# Nanobody variants against a PPOX class F420-dependent oxidoreductase

The target is a PPOX class F420-dependent oxidoreductase from Actinomycetota.

Target sequence: MDIDALARAKYLSLTTFKRDGSAVATPVWLVREDDALLVITHGSSAKVRRIRNDPHVLLAPCDARGRMKGEQIAGLAVLQDPVETERITALIRKRYGLLGWMLTRRGSDDRTGIRISVG

Starting nanobody sequence: QVQLVESGGGLVQAGGSLRLSCAASGRTFGIRNMGWYRQAPGKQRELVAAINDDGDTDYGDFVKGRFTISRGNAKNTVYLQMNSLSVEDTAVYYCAAASGDDLFLLWALPELWDYWGQGTQVTVSS

Predicted complex (target, then binder):
Amino acid sequence: MDIDALARAKYLSLTTFKRDGSAVATPVWLVREDDALLVITHGSSAKVRRIRNDPHVLLAPCDARGRMKGEQIAGLAVLQDPVETERITALIRKRYGLLGWMLTRRGSDDRTGIRISVG
Amino acid sequence: QVQLVESGGGLVQAGGSLRLSCAASGRTFGIRNMGWYRQAPGKQRELVAAINDDGDTDYGDFVKGRFTISRGNAKNTVYLQMNSLSVEDTAVYYCAAASGDDLFLLWALPELWDYWGQGTQVTVSS
Repeated sequence: MDIDALARAKYLSLTTFKRDGSAVATPVWLVREDDALLVITHGSSAKVRRIRNDPHVLLAPCDARGRMKGEQIAGLAVLQDPVETERITALIRKRYGLLGWMLTRRGSDDRTGIRISVG
Repeated sequence: QVQLVESGGGLVQAGGSLRLSCAASGRTFGIRNMGWYRQAPGKQRELVAAINDDGDTDYGDFVKGRFTISRGNAKNTVYLQMNSLSVEDTAVYYCAAASGDDLFLLWALPELWDYWGQGTQVTVSS
């Protein structure tokens, strides 16, 4: 499984880790840029807090409910500043169309971009 | 294989409060999200509130701080505290549950909710 296969998926299973090492997998929308995957989510969410503590993540393609469709790959997640978050939001809107616009109409002050390098 | 049973609906005067409860039973171990939707006659079903296993919440725009979702200690029960009710809040309120963990996507895509309750009527009189 490589970044090309991940980038073709409609949903990405993003696994983040609690301090005790336990894993939490959540489905997210994604867009590829160069050799990275870009994601947006709630800035106040638990997954963002976990990434702030431990940036190591696991990635796999999944369905909308998070059911994985392939092997997991290691990645490194970097939280993005507000300017980059808005740029990533625009890329998500372009990829996901009307639903992308619906998801990003509100909550811009609680939105955080994530740049994930595949290791 | 999950059953959701709502309770707490009824008739209340404008300005009043109600607390809705939803209990999940059956094979609940994969359920990471619970929430409330409502549907008034002639309108589409709309999100009221949602909560996940981590305690993250989201609310419909119309809630404007009047409602609060919470989860019971066993995590198989969800509550909706509804304050400052008005006639516009009259609707059937549905409990919903899903295995996904990202409220961001569930908020946008009601079809992602795996299980639905039968609904409880809330009627607000003037």

All structures and binding effects described here are computed, not measured.

## Trial 1: D56->L

The binder's D56, in CDR2, rests against target S45 and hydrogen-bonds to the backbone of target A46. What does D56->L do to binding?

Predicted binding is reduced, and the starting design stays. The variant has no reliable pose, but leucine's side chain cannot form that hydrogen bond, which may explain the loss.

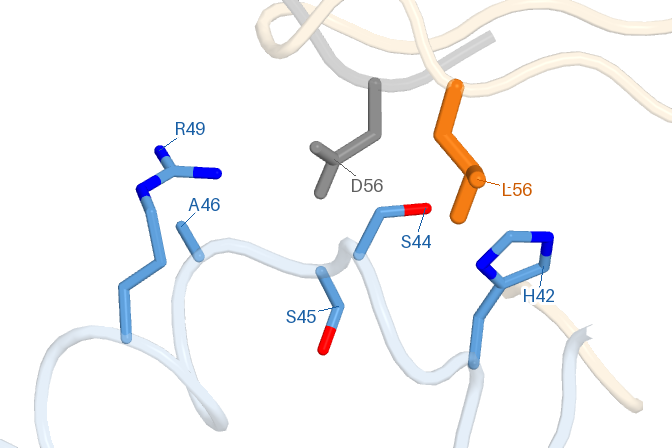
D56->L near target H42, S44, S45, A46 and R49, with the old side chain gray, the new one orange and target residues blue. The close-ups each come from a single predicted structure, whose polar contacts are dashed; some don't hold up in repeat predictions, and the text doesn't count them.

## Trial 2: D102->N and W107->A

In the binder's CDR3, D102 forms a salt bridge with target K47, and W107 grazes target R106. Do D102->N and W107->A together make a better binder than the starting design?

No, the pair is predicted to bind more poorly and is dropped. One change removes a charge and the other a large ring, but the pose is uncertain and neither can be blamed alone.

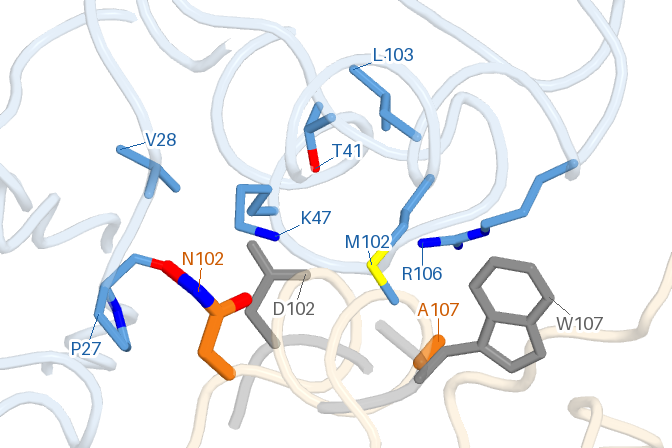
D102->N and W107->A, with target T41, K47, L103 and R106.

## Trial 3: D56->Y

D56->Y puts an aromatic ring where the binder meets target S45 and the A46 backbone. Is it tolerated without loss of affinity?

No, predicted affinity is lost, so aspartate stays. No dependable pose emerges. Tyrosine can hydrogen-bond, but its hydroxyl is uncharged and probably lies too far out to stand in for the carboxylate.

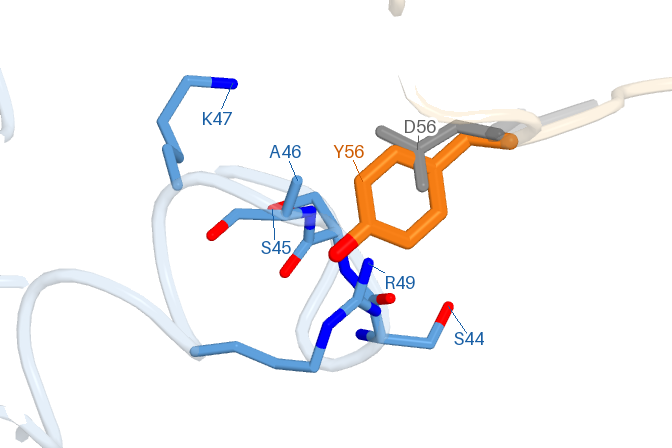
D56->Y laid onto the earlier design's pose, beside target S45, A46, K47 and R49.

## Trial 4: D56->S

Would you expect D56->S, which places a small polar binder residue beside target S45 and A46, to help engagement?

No, it is predicted to hinder engagement, and the starting design stands. The binder's placement is again unclear. Since a small side chain also loses, bulk alone seems an insufficient explanation, and aspartate's charge or reach may matter.

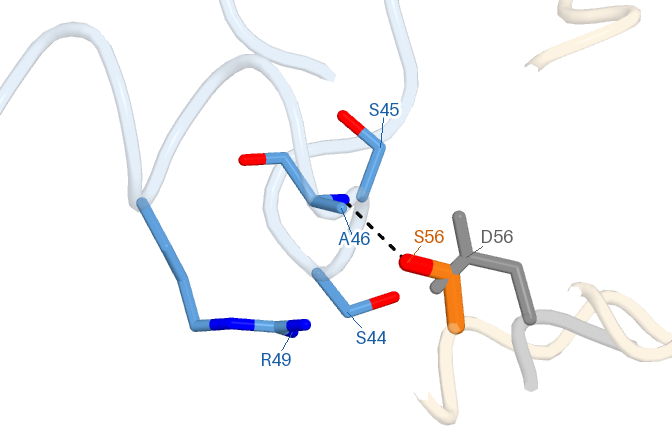
D56->S, with target S44, S45, A46 and R49.

## Trial 5: D56->R

D56->R reverses the charge of the binder residue that contacts target S45 and A46. Does it help, hurt or make no difference?

It hurts predicted binding and is set aside, with no trustworthy pose to inspect. The target helix containing A46 also carries K47, R49 and R50, so this patch plausibly prefers a negative partner.

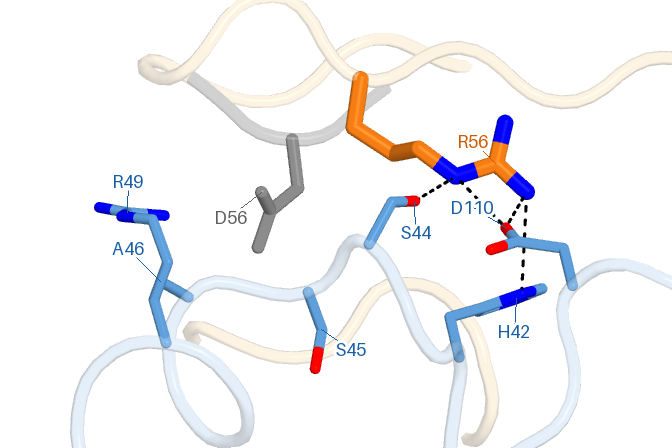
D56->R, with target H42, S45, A46, R49 and D110.

## Trial 6: G100->N

The binder's G100, in CDR3, only brushes target R65. Imagine a version differing from the starting design only by G100->N. How would its affinity compare?

Its predicted affinity is far higher, and it becomes the best design so far. N100 lies against target P27 and hydrogen-bonds to the backbone of target A64, although binder Y59 loses its backbone hydrogen bond to target R106. The amide probably anchors CDR3 where glycine has no side chain to offer.

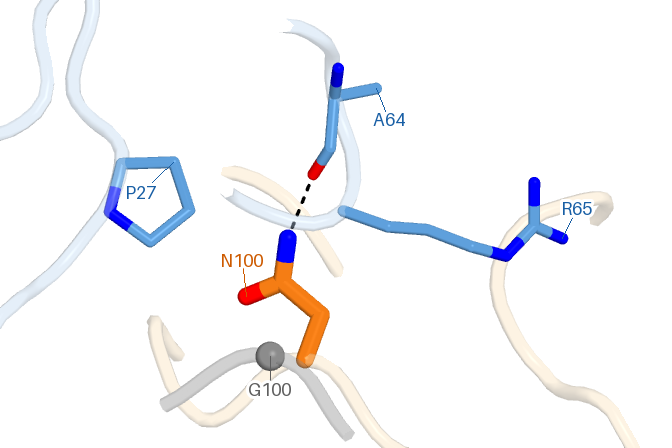
G100->N, with target P27, A64 and R65.

## Trial 7: D101->N

In the best design so far, binder D101 skims the target strand from V24 to P27. What is the binding consequence of D101->N?

Predicted binding is enhanced, and the change is carried forward. N101 settles against target T26. These strand residues offer no positive charge, so a neutral amide may be easier to draw out of water and pack here than a carboxylate.

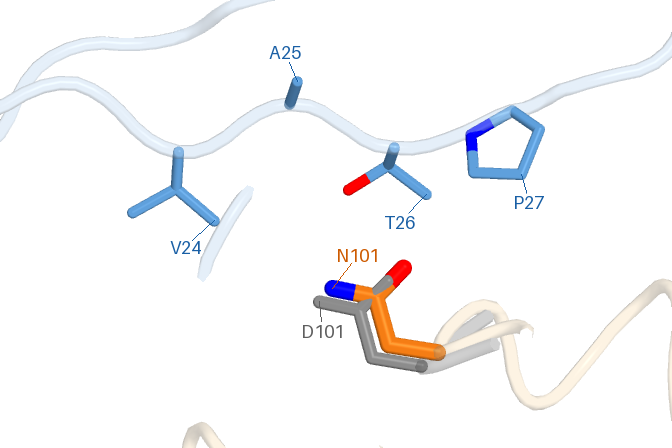
D101->N, with target V24, A25, T26 and P27.

## Trial 8: F104->L

The binder's F104, in CDR3, sits against target I40, T41 and R111. Is the F104->L version a better binder than the best design so far?

Yes, it is predicted to be the better binder, and it takes over. L104 keeps those strand contacts and also reaches the target's helical L103. A branched hydrophobic side chain may fit between strands and helix better than a flat ring does.

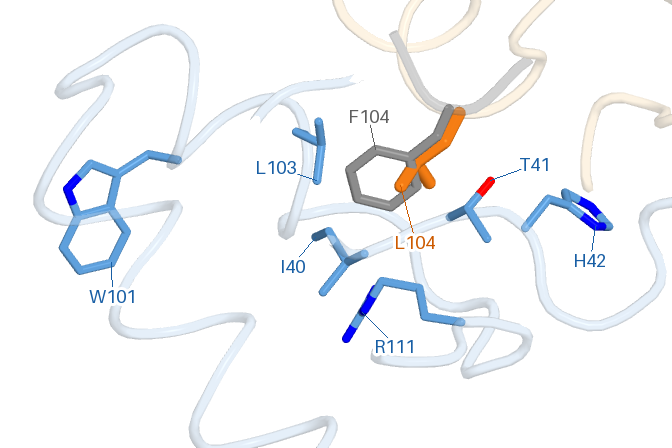
F104->L, with target I40, T41, L103 and R111.

## Trial 9: D102->N

Binder D102 now touches target T26, hydrogen-bonds to target T41 and forms a salt bridge with target K47. Is D102->N alone tolerated without loss of affinity?

Yes, predicted affinity is about unchanged, and with no gain D102 stays. N102 still touches target T26 but trades its other links for a hydrogen bond to the backbone of target P27. Binder L103 and L104 gain contact with target H42, and binder L105 with target L103. Meanwhile, binder R32 loses its hydrogen bond to target A25, and binder D56 loses its packing against target A46 and salt bridge with target R49.

These shifts may cancel out. The result casts suspicion on W107->A in trial 2, though the surrounding design differs.

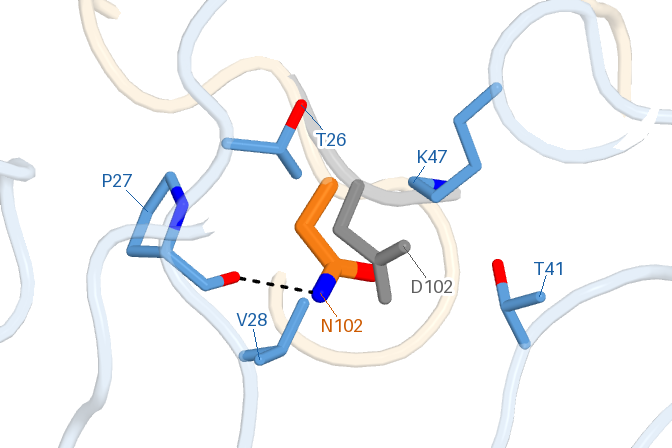
D102->N, with target T26, P27, T41 and K47.

## Trial 10: L112->K

The binder's L112, in CDR3, makes only glancing contact with target Y11 and A64. Would you expect L112->K to help engagement?

No, it is predicted to hinder engagement severely, so leucine stays. The variant cannot be placed reliably, and such light contacts do not explain so large a loss. Lysine might be repelled by nearby target R65, or leucine might support the shape of CDR3.

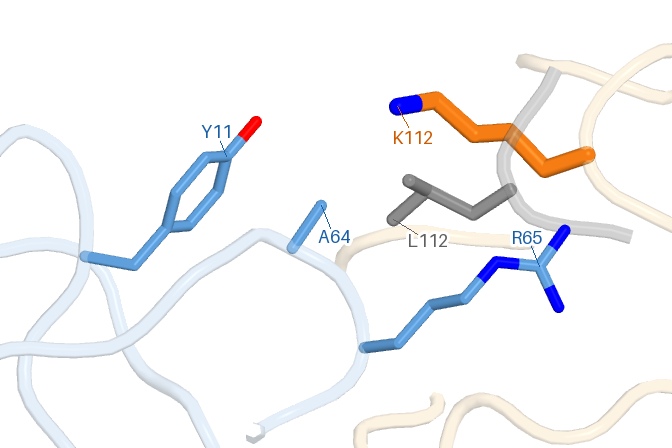
L112->K, with target Y11, A64 and R65.

## Trial 11: S99->D and D102->Y

In CDR3, binder S99 leans on target R65, while binder D102 engages target T26, T41 and K47. Is combining S99->D with D102->Y helpful, harmful or neutral?

It is very harmful to predicted binding, and neither change is kept. No convincing pose is available. Tyrosine might crowd the target's strands, or the new aspartate might disturb the loop, but their effects cannot be separated.

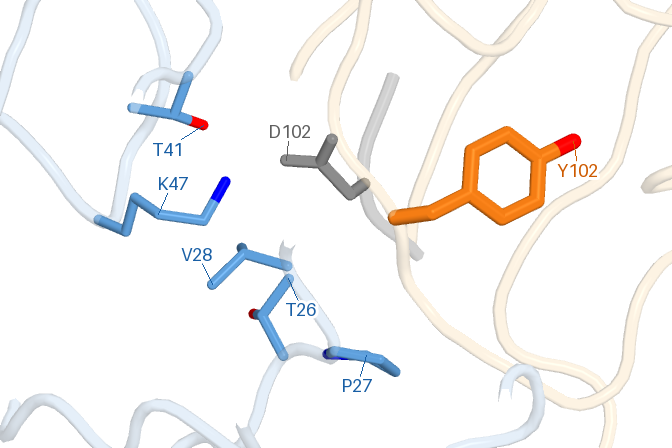
D102->Y laid onto the earlier design's pose, beside target T26, P27, T41 and K47.

## Trial 12: D56->T

Binder D56 now contacts target S45 and A46, hydrogen-bonds to the A46 backbone and pairs with target R49. If D56->T were the only change, how would affinity compare with the best design so far?

Modelled affinity is lower, so D56 remains. T56 shifts to target H42 and S44, bonding to the S44 backbone. Binder D54 and D58 gain hydrogen bonds to the backbones of target A46 and S108, respectively, and binder L105 replaces N100 against target P27. Binder R32 loses its bond to target A25, and D54 its salt bridge with target R50.

The new hydrogen bonds apparently cannot repay these losses. A preference for a short, acidic side chain beside this basic helix would fit every replacement tried at position 56.

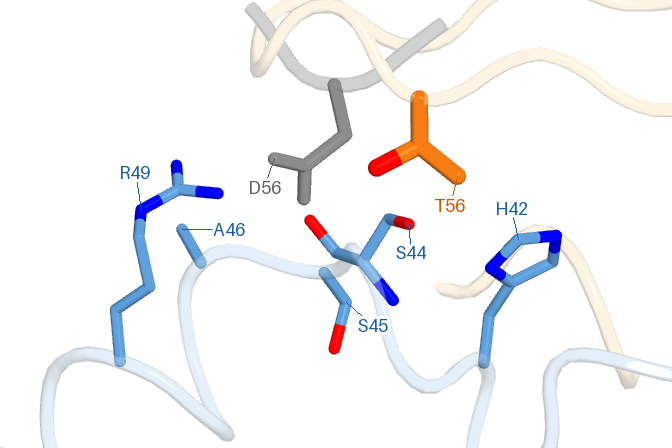
D56->T, with target H42, S44, S45, A46 and R49.

## Trial 13: D58->Y

The binder's D58, in CDR2, touches and hydrogen-bonds to target H42 and forms a salt bridge with target R106. How does D58->Y affect binding?

Computed binding is reduced, and the change is discarded. Y58 still lies against target H42 but makes neither polar link, and binder W107 moves from target R106 to R105. Ring packing seems a poor substitute for the carboxylate's interactions.

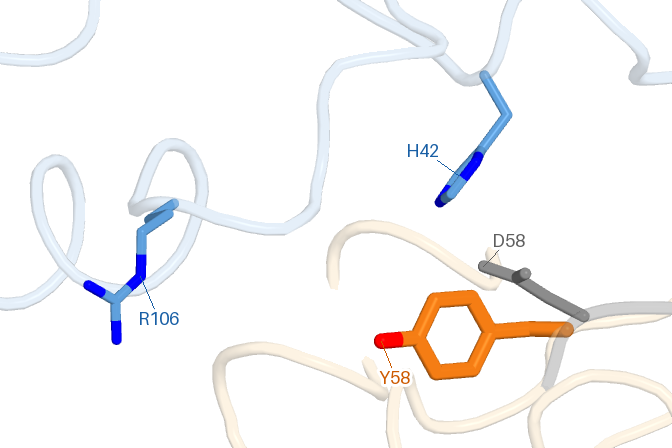
D58->Y, with target H42 and R106.

## Trial 14: L109->F

The binder's L109, in CDR3, nestles against target W29 and L99. Does L109->F give a better binder than the best design so far?

No, it gives a poorer predicted binder, so leucine stays. F109 keeps those partners and adds target M102 and L103, while binder W107 gains contact with target R105. However, binder D58 loses its hold on target H42. The larger ring may shift the binder, adding local packing at the expense of CDR2.

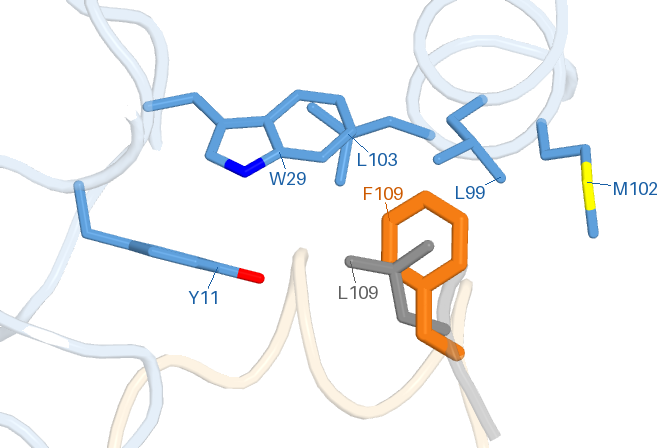
L109->F, with target W29, L99, M102 and L103.

## Trial 15: L104->S

Binder L104 sits among target I40, T41, L103 and R111. Is L104->S tolerated without loss of affinity?

No, predicted affinity falls sharply, and L104 is retained. S104 merely grazes target H42 and R106. Binder D102 also loses its hydrogen bond to target T41, and binder L105 and L109 lose contact with target V28 and W29, respectively. Small, polar serine probably leaves unfilled a space that leucine or phenylalanine can occupy, loosening the loop around it.

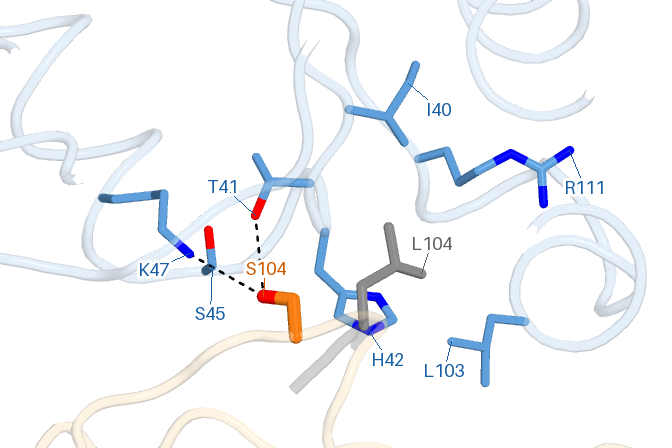
L104->S, with target I40, T41, H42, L103 and R111.

## Trial 16: N33->A and T57->Q

Neither the binder's N33, in CDR1, nor its T57, in CDR2, touches the target consistently. Would you expect N33->A with T57->Q to help engagement?

Yes, the pair is predicted to help, and both changes join the best design so far. Neither new residue makes lasting contact with the target, so contacts do not explain the gain. An effect on loop shape is possible, but neither change can be credited alone.

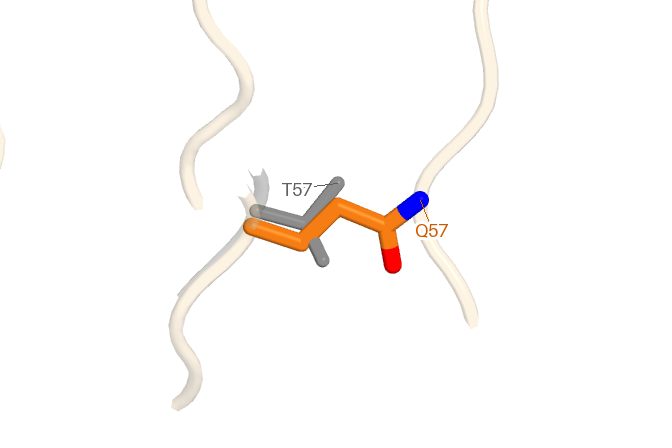
T57->Q, with no target residue close enough to be drawn.

## Trial 17: W107->N and D114->N

In CDR3, binder W107 rests on target R106, and binder D114 forms a salt bridge with target R65. Do W107->N and D114->N together help, hurt or come out neutral?

Their predicted effect is roughly neutral, and they are not adopted. N107 has no persistent target contact, N114 touches target R65 without the salt bridge, and binder D58 loses its hydrogen bond to target H42. These interactions may contribute little here, or the changes may offset each other.

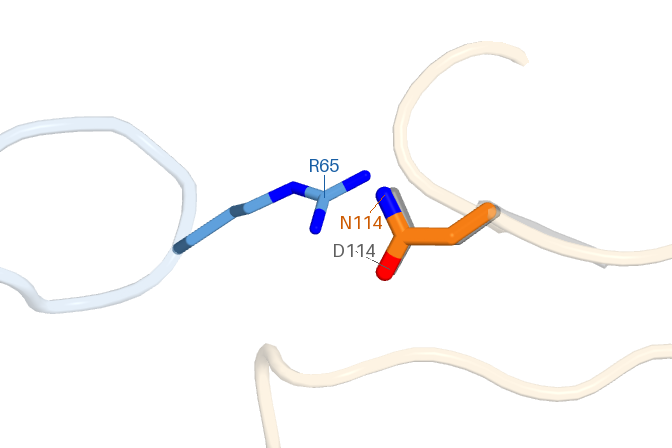
D114->N, with target R65.

## The final design and what the target wants

The best design overall comes from trial 16 and carries N33->A, T57->Q, G100->N, D101->N and F104->L. It is predicted to bind far better than the start, with a confidently modelled interface.

Final sequence: QVQLVESGGGLVQAGGSLRLSCAASGRTFGIRAMGWYRQAPGKQRELVAAINDDGDQDYGDFVKGRFTISRGNAKNTVYLQMNSLSVEDTAVYYCAAASNNDLLLLWALPELWDYWGQGTQVTVSS

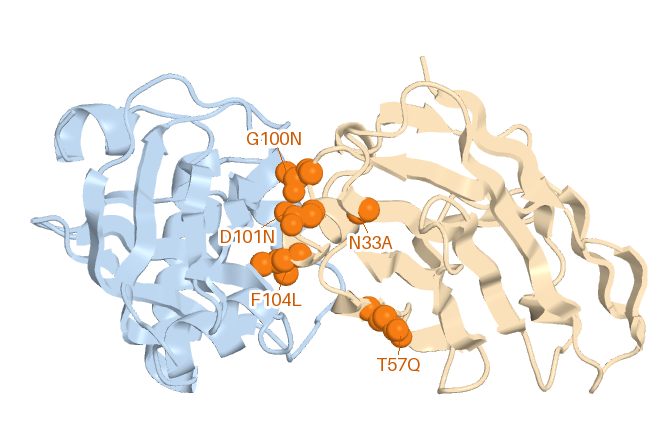
The whole final complex, with the target pale blue, the binder pale orange and side chains that differ from the start as orange spheres.

In the binder's CDR3, the predictions favor neutral amides at 100 and 101, facing the target's A64 backbone, P27 and T26. They also favor medium-sized hydrophobic side chains, with leucine at 104 against target I40 and L103, and at 109 against target W29 and L99. Binder L105 and A108 extend this packing but are not varied. Binder position 102 accepts aspartate or, in the improved design, asparagine.

In CDR2, the predictions favor aspartate at 56, beside the target's basic helix, and aspartate over tyrosine at 58, beside target H42. Binder D54, also unvaried, pairs with target R50. Binder A33 and Q57 are favored together, for unclear reasons.

The predictions argue against replacing binder D56, placing phenylalanine at 104 or 109, or combining D102->N with W107->A. They argue most strongly against serine at 104, lysine at 112 and the pairing of S99->D with D102->Y.